# Mutations in a nanobody directed at a bacterial VOC domain-containing protein

The target is a bacterial VOC domain-containing protein: MTPAALLVHVPDVEAGLDWYQKAFPMAELVYLPDYDFTLLRLGDFVIELVQADAKVSNGKSGTVLYWLTDNLQTRIEELCALGAKLYRGPLDIEDGMIMLQLEDPFGNLIGLRGRKK

The starting nanobody, numbered sequentially like the target, is: QVQLQESGGGLVQAGGSLRLSCAASGRTSDLKRVGWFRKAPGKEREFVAAIRLRGGVIYYADSVKGRFAFSRDNAKNTVYLQMNSLKPEDTAVYYCVAASESSSRMAGEEYYNYWGQGTQVTVSS

Modelled complex:
Amino acid sequence: MTPAALLVHVPDVEAGLDWYQKAFPMAELVYLPDYDFTLLRLGDFVIELVQADAKVSNGKSGTVLYWLTDNLQTRIEELCALGAKLYRGPLDIEDGMIMLQLEDPFGNLIGLRGRKK
Amino acid sequence: QVQLQESGGGLVQAGGSLRLSCAASGRTSDLKRVGWFRKAPGKEREFVAAIRLRGGVIYYADSVKGRFAFSRDNAKNTVYLQMNSLKPEDTAVYYCVAASESSSRMAGEEYYNYWGQGTQVTVSS
């Protein structure tokens, strides 16, 4: 099995697409006319911004996706400049690594991992 | 409430060009998307193009991609559809549309709650 997609539930899809495009500029914004759907593509992996509703909502519980980066401090600064906020950590982990969680402007969590430097 | 007024339709020969305009008035600050649909005789309404106003990203139906160009003038609350390389199959009534609610989807008429009266485009061979 191979990871294929992350679904991010947001109260406003327009704002969600705009923010995530800026937060992850390496991802390609793709419109699929046959499915009438817009997603962010990272190679074989995709991020889908979907409308939160009463059954599935944005939030901080359950699963958090962690991103590995060689430029941890730079990525933290960039995401916070876009309106993300430190939610948890930083926490030292094995092999000189740090992990932390940022809260996006919609109340979802983004995990980051990288070396302290 | 939002009012949409189209203009710029007409008769043109195949291979020609037309530019449609849509002026929006009323509570336009609540709008999230603006776009164009068309209705050809004997066919259902078809998505043509739209912009997500936040971010400014423009989306096209495959049938018009590369030939039509969507643009906007925020100072005039106006959007445009530049239609080039027109074909007889482009003959339709073109509707300016707008939405005040967010949606992951764009190509269904149900995702737009404001509609203009329409402007006729006729492409002769």

All structures and binding effects here are computed estimates that await experimental confirmation.

## R54G+S104Y+Y111F

Binder Arg54, in CDR2, rests against the target's helical Ala15 and Asp18. In CDR3, Ser104 contacts target Phe37, and Tyr111 grazes target Asp36. With R54G+S104Y+Y111F, the binder is expected to bind much less tightly, so the starting design remains the current lead. No reliable bound structure emerges. Tyrosine may be too bulky for position 104, and glycine removes a contacting side chain, but these effects cannot be separated.

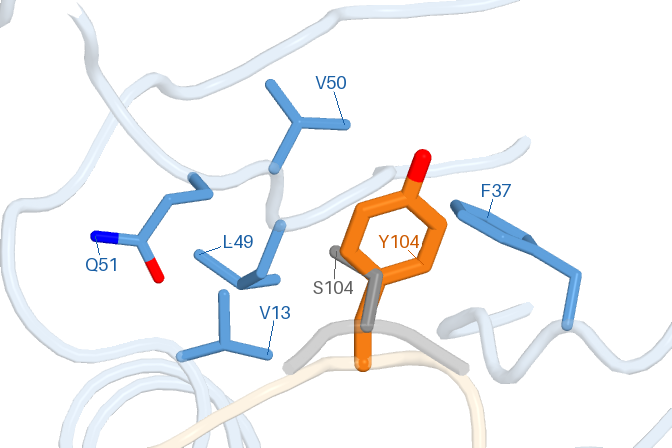
S104Y is overlaid on the earlier pose, with the old side chain gray, the new one orange, and target Val13, Phe37 and Leu49 blue. Each close-up shows one of several predicted models, with close polar atoms joined by dashes; the description keeps to bonds found in a majority of the models.

## R54Y+M106H

Binder Arg54 contacts target Ala15 and Asp18, while CDR3 Met106 forms a backbone hydrogen bond to target Asp36. If R54Y+M106H is made, the nanobody is predicted to bind far better, and this variant becomes the current lead. Tyr54 additionally reaches target Glu14, and His106 keeps the backbone bond while meeting target Tyr31. Either ring may improve packing, though this step isolates neither.

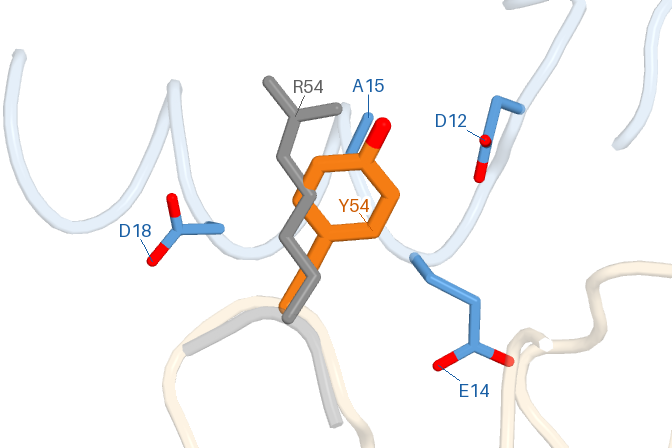
R54Y is shown with target Asp12, Glu14, Ala15 and Asp18.

## S103V

The backbone of binder Ser103, in CDR3, hydrogen-bonds to target Glu14. In predicted binding, S103V falls far short of the current lead and is dropped. The variant cannot be placed on the target with confidence. Valine could in principle make the same backbone bond, so its branched side chain may instead crowd the site or distort the loop.

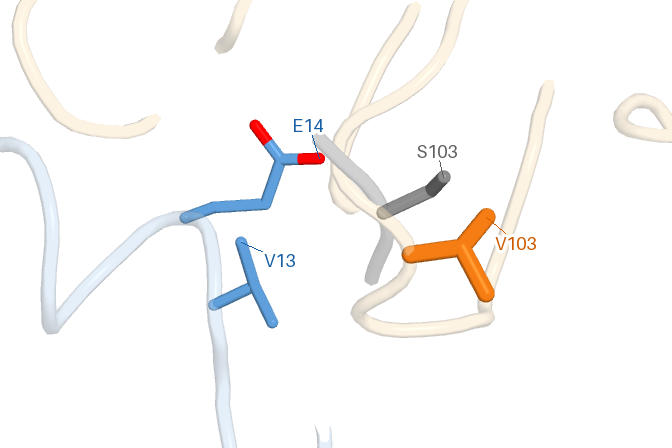
S103V is overlaid on the earlier pose beside target Val13 and Glu14.

## H106V

Binder His106 lies against target Tyr31 and bonds through its backbone to target Asp36. Applied to the current lead, H106V is computed to disfavor binding, so histidine stays. Valine keeps both contacts, but binder Lys32 and Ser102 lose packing against target Asp12 and Val13, and binder Asp62 approaches the like-charged target Asp34. The flat histidine ring may seat the binder better against Tyr31.

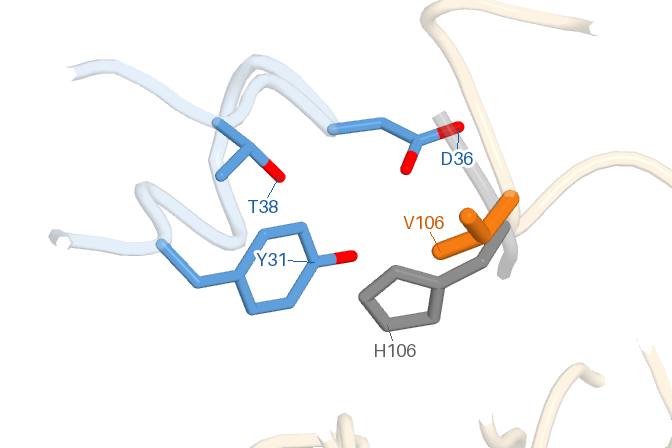
H106V is shown with target Tyr31, Asp36 and Thr38.

## G55L+H106I

Binder Gly55, in CDR2, only brushes target Asp18, while His106 contacts target Tyr31 and Asp36. Predicted affinity is diminished by G55L+H106I, and the lead stands. Leu55 gains packing against target Leu17 and Asp18, and Ile106 keeps the histidine's contacts, but binder Ser104 leaves target Phe37. The resemblance to H106V suggests that losing histidine outweighs any gain at position 55.

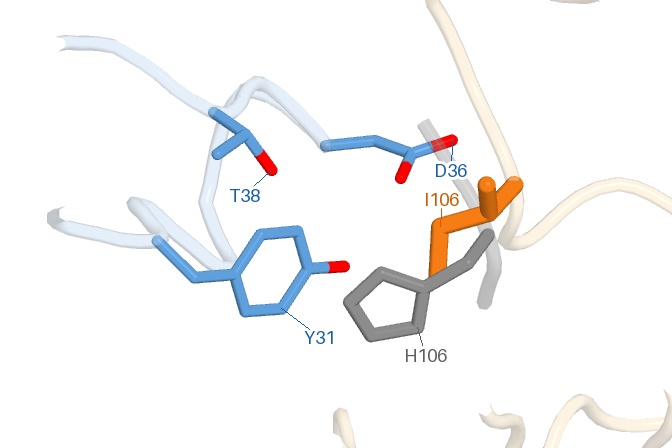
H106I is shown with target Tyr31, Asp36 and Thr38.

## S104N

Binder Ser104 touches target Phe37, pairs backbones with target Thr38 and hydrogen-bonds to the backbone of target Leu49. Against the target, S104N is predicted to make a better binder, and it is carried forward. Asparagine preserves these interactions and also reaches target Val13. A slightly larger polar side chain probably fills the site more fully in this design.

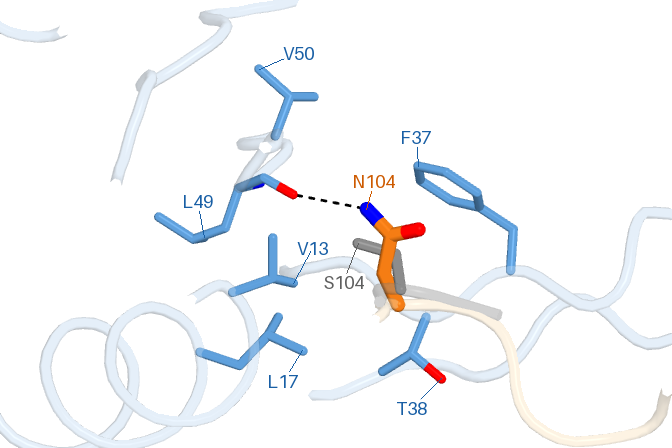
S104N is shown with target Val13, Phe37, Thr38 and Leu49.

## Y54R+H106M+Y111V

Binder Tyr54 covers target Glu14, Ala15 and Asp18, His106 meets target Tyr31 and Asp36, and Tyr111 skims that aspartate. With Y54R+H106M+Y111V, binding is expected to be much weaker, and the lead is unchanged. Arg54 forms a salt bridge with target Asp18, Met106 keeps the histidine's contacts, and Val111 makes no stable contact. Binder Tyr59 loses its hydrogen bond to target Thr38. Removing the rings at 106 and 111 may cost more than the bridge returns.

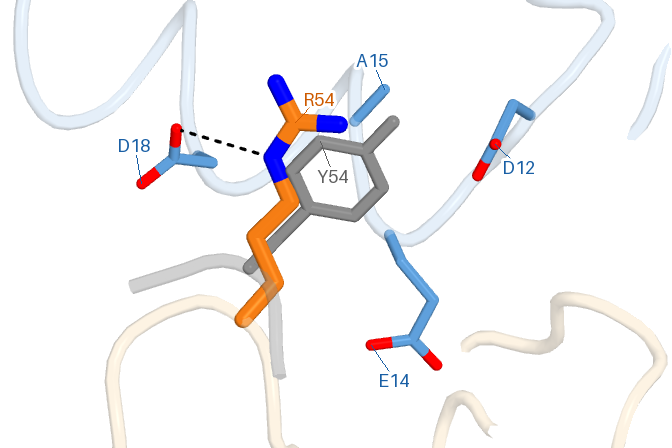
Y54R is shown with target Asp12, Glu14, Ala15 and Asp18.

## R52Y+Y54R+H106I

Binder Arg52, in CDR2, forms a salt bridge with target Glu14, Tyr54 lies on the same target helix, and His106 meets target Tyr31 and Asp36. If R52Y+Y54R+H106I is made, the nanobody is predicted to bind far worse, so the set is discarded. No dependable pose is available to explain this, although losing both the Arg52 charge pair and the histidine is a plausible cause.

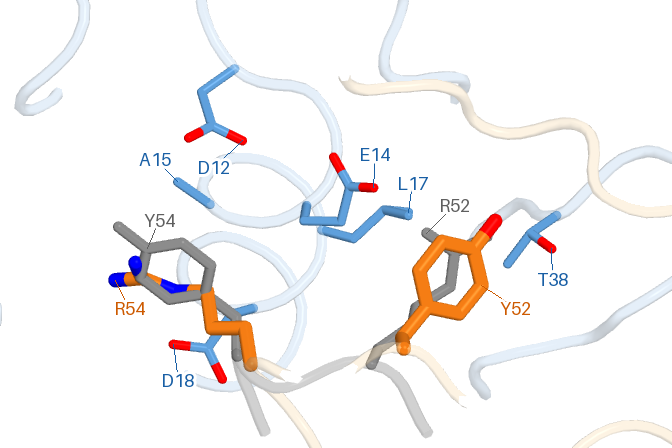
Y54R and R52Y are shown with target Glu14, Ala15, Asp18 and Thr38.

## V57T

Binder Val57, in CDR2, rests on Leu29 in a target strand. In modelled binding, V57T roughly matches the current lead, which is retained. Threonine keeps the Leu29 contact. The two side chains have similar branched shapes, suggesting that this contact tolerates a hydroxyl without benefiting from it.

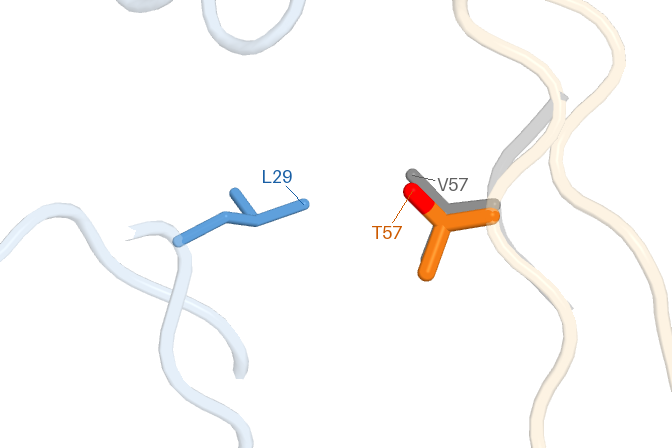
V57T is shown with target Leu29.

## R52Y+G55L+H106I

Binder Arg52 pairs with target Glu14, Gly55 grazes target Asp18, and His106 contacts target Tyr31 and Asp36. Applied to the current lead, R52Y+G55L+H106I is predicted to disfavor binding and is not kept. Tyr52 lies against target Glu14 and Thr38, Leu55 reaches target Leu17 and Asp18, and Ile106 preserves the histidine's contacts. The extra packing apparently fails to offset the combined loss of the salt bridge and histidine ring.

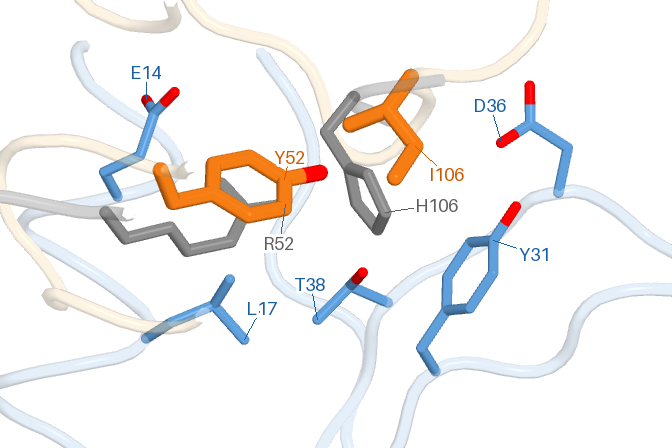
H106I and R52Y are shown with target Glu14, Tyr31, Asp36 and Thr38.

## V57L+S102R+S103N

Binder Val57 touches target Leu29. In CDR3, Ser102 sits against target Asp12 and Val13, bonding to the latter's backbone, and Ser103 bonds to target Glu14. Computed affinity is sharply diminished by V57L+S102R+S103N, so the lead stands. The bound arrangement is uncertain. All three side chains grow, and crowding at the two serine positions may outweigh any attraction between arginine and the acidic target surface.

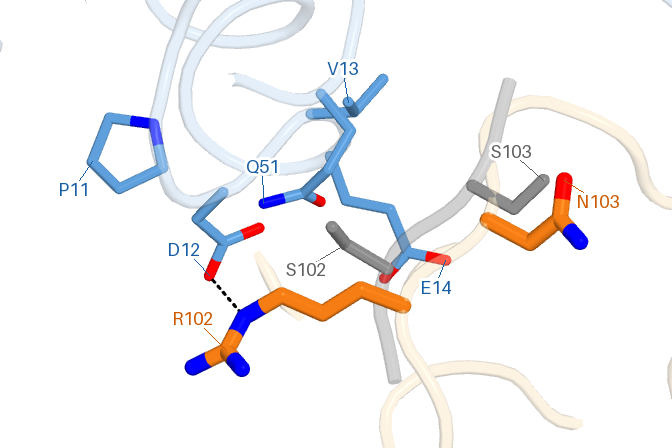
S102R and S103N are shown with target Asp12, Val13, Glu14 and Gln51.

## H106N+Y111H

Binder His106 contacts target Tyr31 and Asp36, while Tyr111 scarcely reaches the latter. Against the target, H106N+Y111H is expected to make a far worse binder and is rejected. Both new residues keep the old contacts, which therefore do not explain the drop. Indirect effects may contribute, since binder Arg33 loses packing against target Glu14 and binder Tyr59 loses its bond to target Thr38.

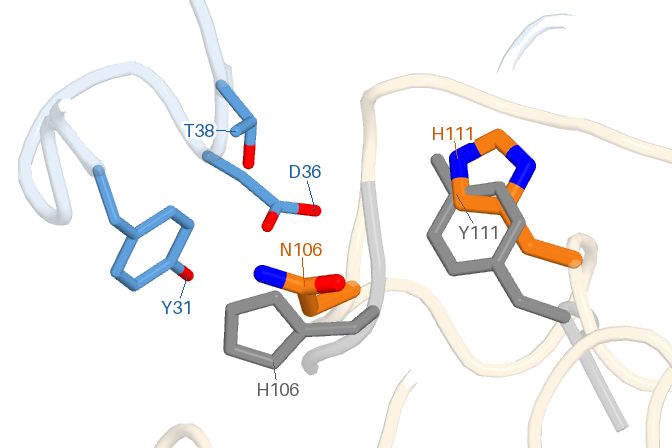
H106N and Y111H are shown with target Tyr31, Asp36 and Thr38.

## Y54R+G55I+V57T

Binder Tyr54 covers target Glu14, Ala15 and Asp18, Gly55 brushes that aspartate, and Val57 touches target Leu29. With Y54R+G55I+V57T, the binder is expected to bind more tightly and becomes the current lead. Arg54 keeps the tyrosine's contacts and adds a salt bridge to target Asp18. Ile55 spans target Leu17, Asp18 and Leu29, and Thr57 stays on Leu29. Because V57T alone changes little, the gain probably comes from the hydrophobic packing, the charge pair or both.

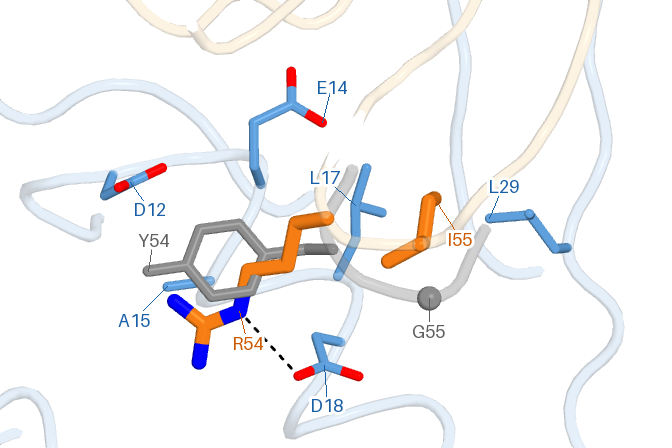
Y54R and G55I are shown with target Glu14, Leu17, Asp18 and Leu29.

## Y59G+A107P

Binder Tyr59, in CDR2, leans on target Tyr31 and hydrogen-bonds to target Thr38. CDR3 Ala107 touches target Asp36 and bonds to it through the backbone. If Y59G+A107P is made, binding is predicted to be far worse, so neither mutation is kept. No trustworthy complex results. Glycine removes the ring and hydroxyl, while proline removes a backbone hydrogen-bond donor, and either could be responsible.

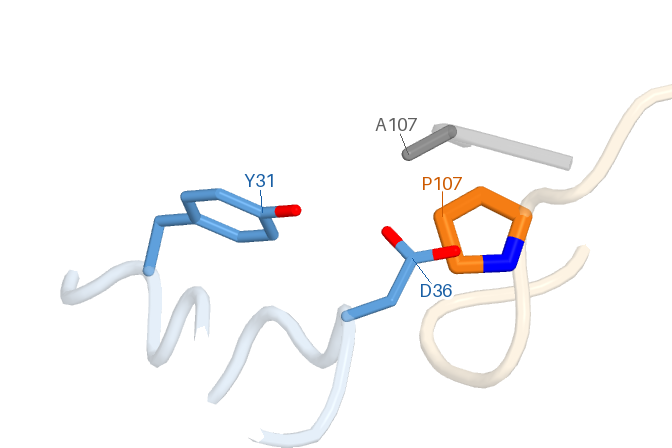
A107P is overlaid on the earlier pose beside target Tyr31 and Asp36.

## R105N+Y111F

Binder Arg105, in CDR3, lies across target Asp36 and Phe37, while Tyr111 grazes that aspartate. In predicted binding, R105N+Y111F greatly underperforms the current lead and is dropped. Asn105 touches target Asp36 and bonds to its backbone but misses Phe37, and Phe111 remains peripheral. Binder Asn104 also loses its hydrogen bonds to target Thr38. The long arginine may help hold CDR3 along this strand, though the missing Tyr111 hydroxyl could also matter.

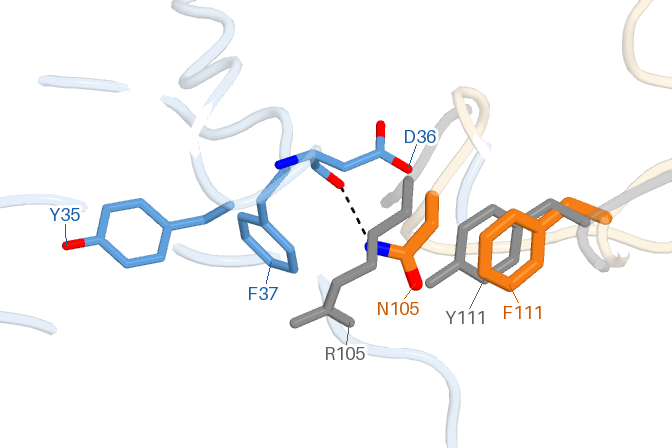
R105N and Y111F are shown with target Tyr35, Asp36 and Phe37.

## N104S

Binder Asn104 contacts target Val13 and Phe37 and bonds to the backbones of target Thr38 and Leu49. Applied to the current lead, N104S is computed to be roughly binding-neutral, and asparagine stays. Serine gives up Val13 and one bond to Thr38 but keeps the rest, while binder Arg52 gains contact with target Leu17. The earlier advantage of asparagine thus seems to depend on the surrounding design.

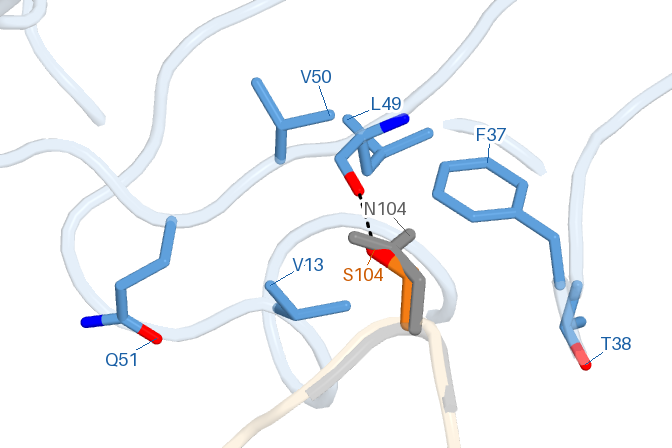
N104S is shown with target Val13, Phe37, Thr38 and Leu49.

## The resulting design and the target's preferences

The best design carries G55I+V57T+S104N+M106H, with position 54 back at arginine, and is predicted to bind far better than the start, through a confidently modelled interface: QVQLQESGGGLVQAGGSLRLSCAASGRTSDLKRVGWFRKAPGKEREFVAAIRLRIGTIYYADSVKGRFAFSRDNAKNTVYLQMNSLKPEDTAVYYCVAASESSNRHAGEEYYNYWGQGTQVTVSS

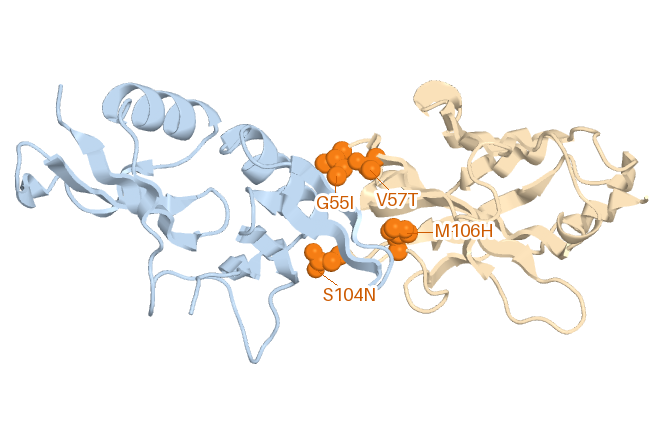
The final complex shows the target in pale blue and the binder in pale orange, with side chains that differ from the start as orange spheres.

The predictions favor positive charge facing the target's acidic patch: binder Lys32 at Asp12, Arg33 and Arg52 at Glu14, and Arg54 at Asp18, although tyrosine also serves at 54. Nearby, they favor hydrophobic Ile55 between target Leu17 and Leu29, with valine or threonine at 57. Along the target's strands, they favor the rings of binder Tyr59 and His106 against Tyr31, the long Arg105 across Asp36 and Phe37, and a compact polar residue at 104 whose backbone pairs with Thr38.

The predictions argue against replacing binder His106 or enlarging Ser103, each supported by a single mutation to valine. Combined mutations give less direct warnings against bulk at binder positions 102 and 104, proline at 107, and removal of Arg52, Tyr59, Arg105 or even the peripheral Tyr111.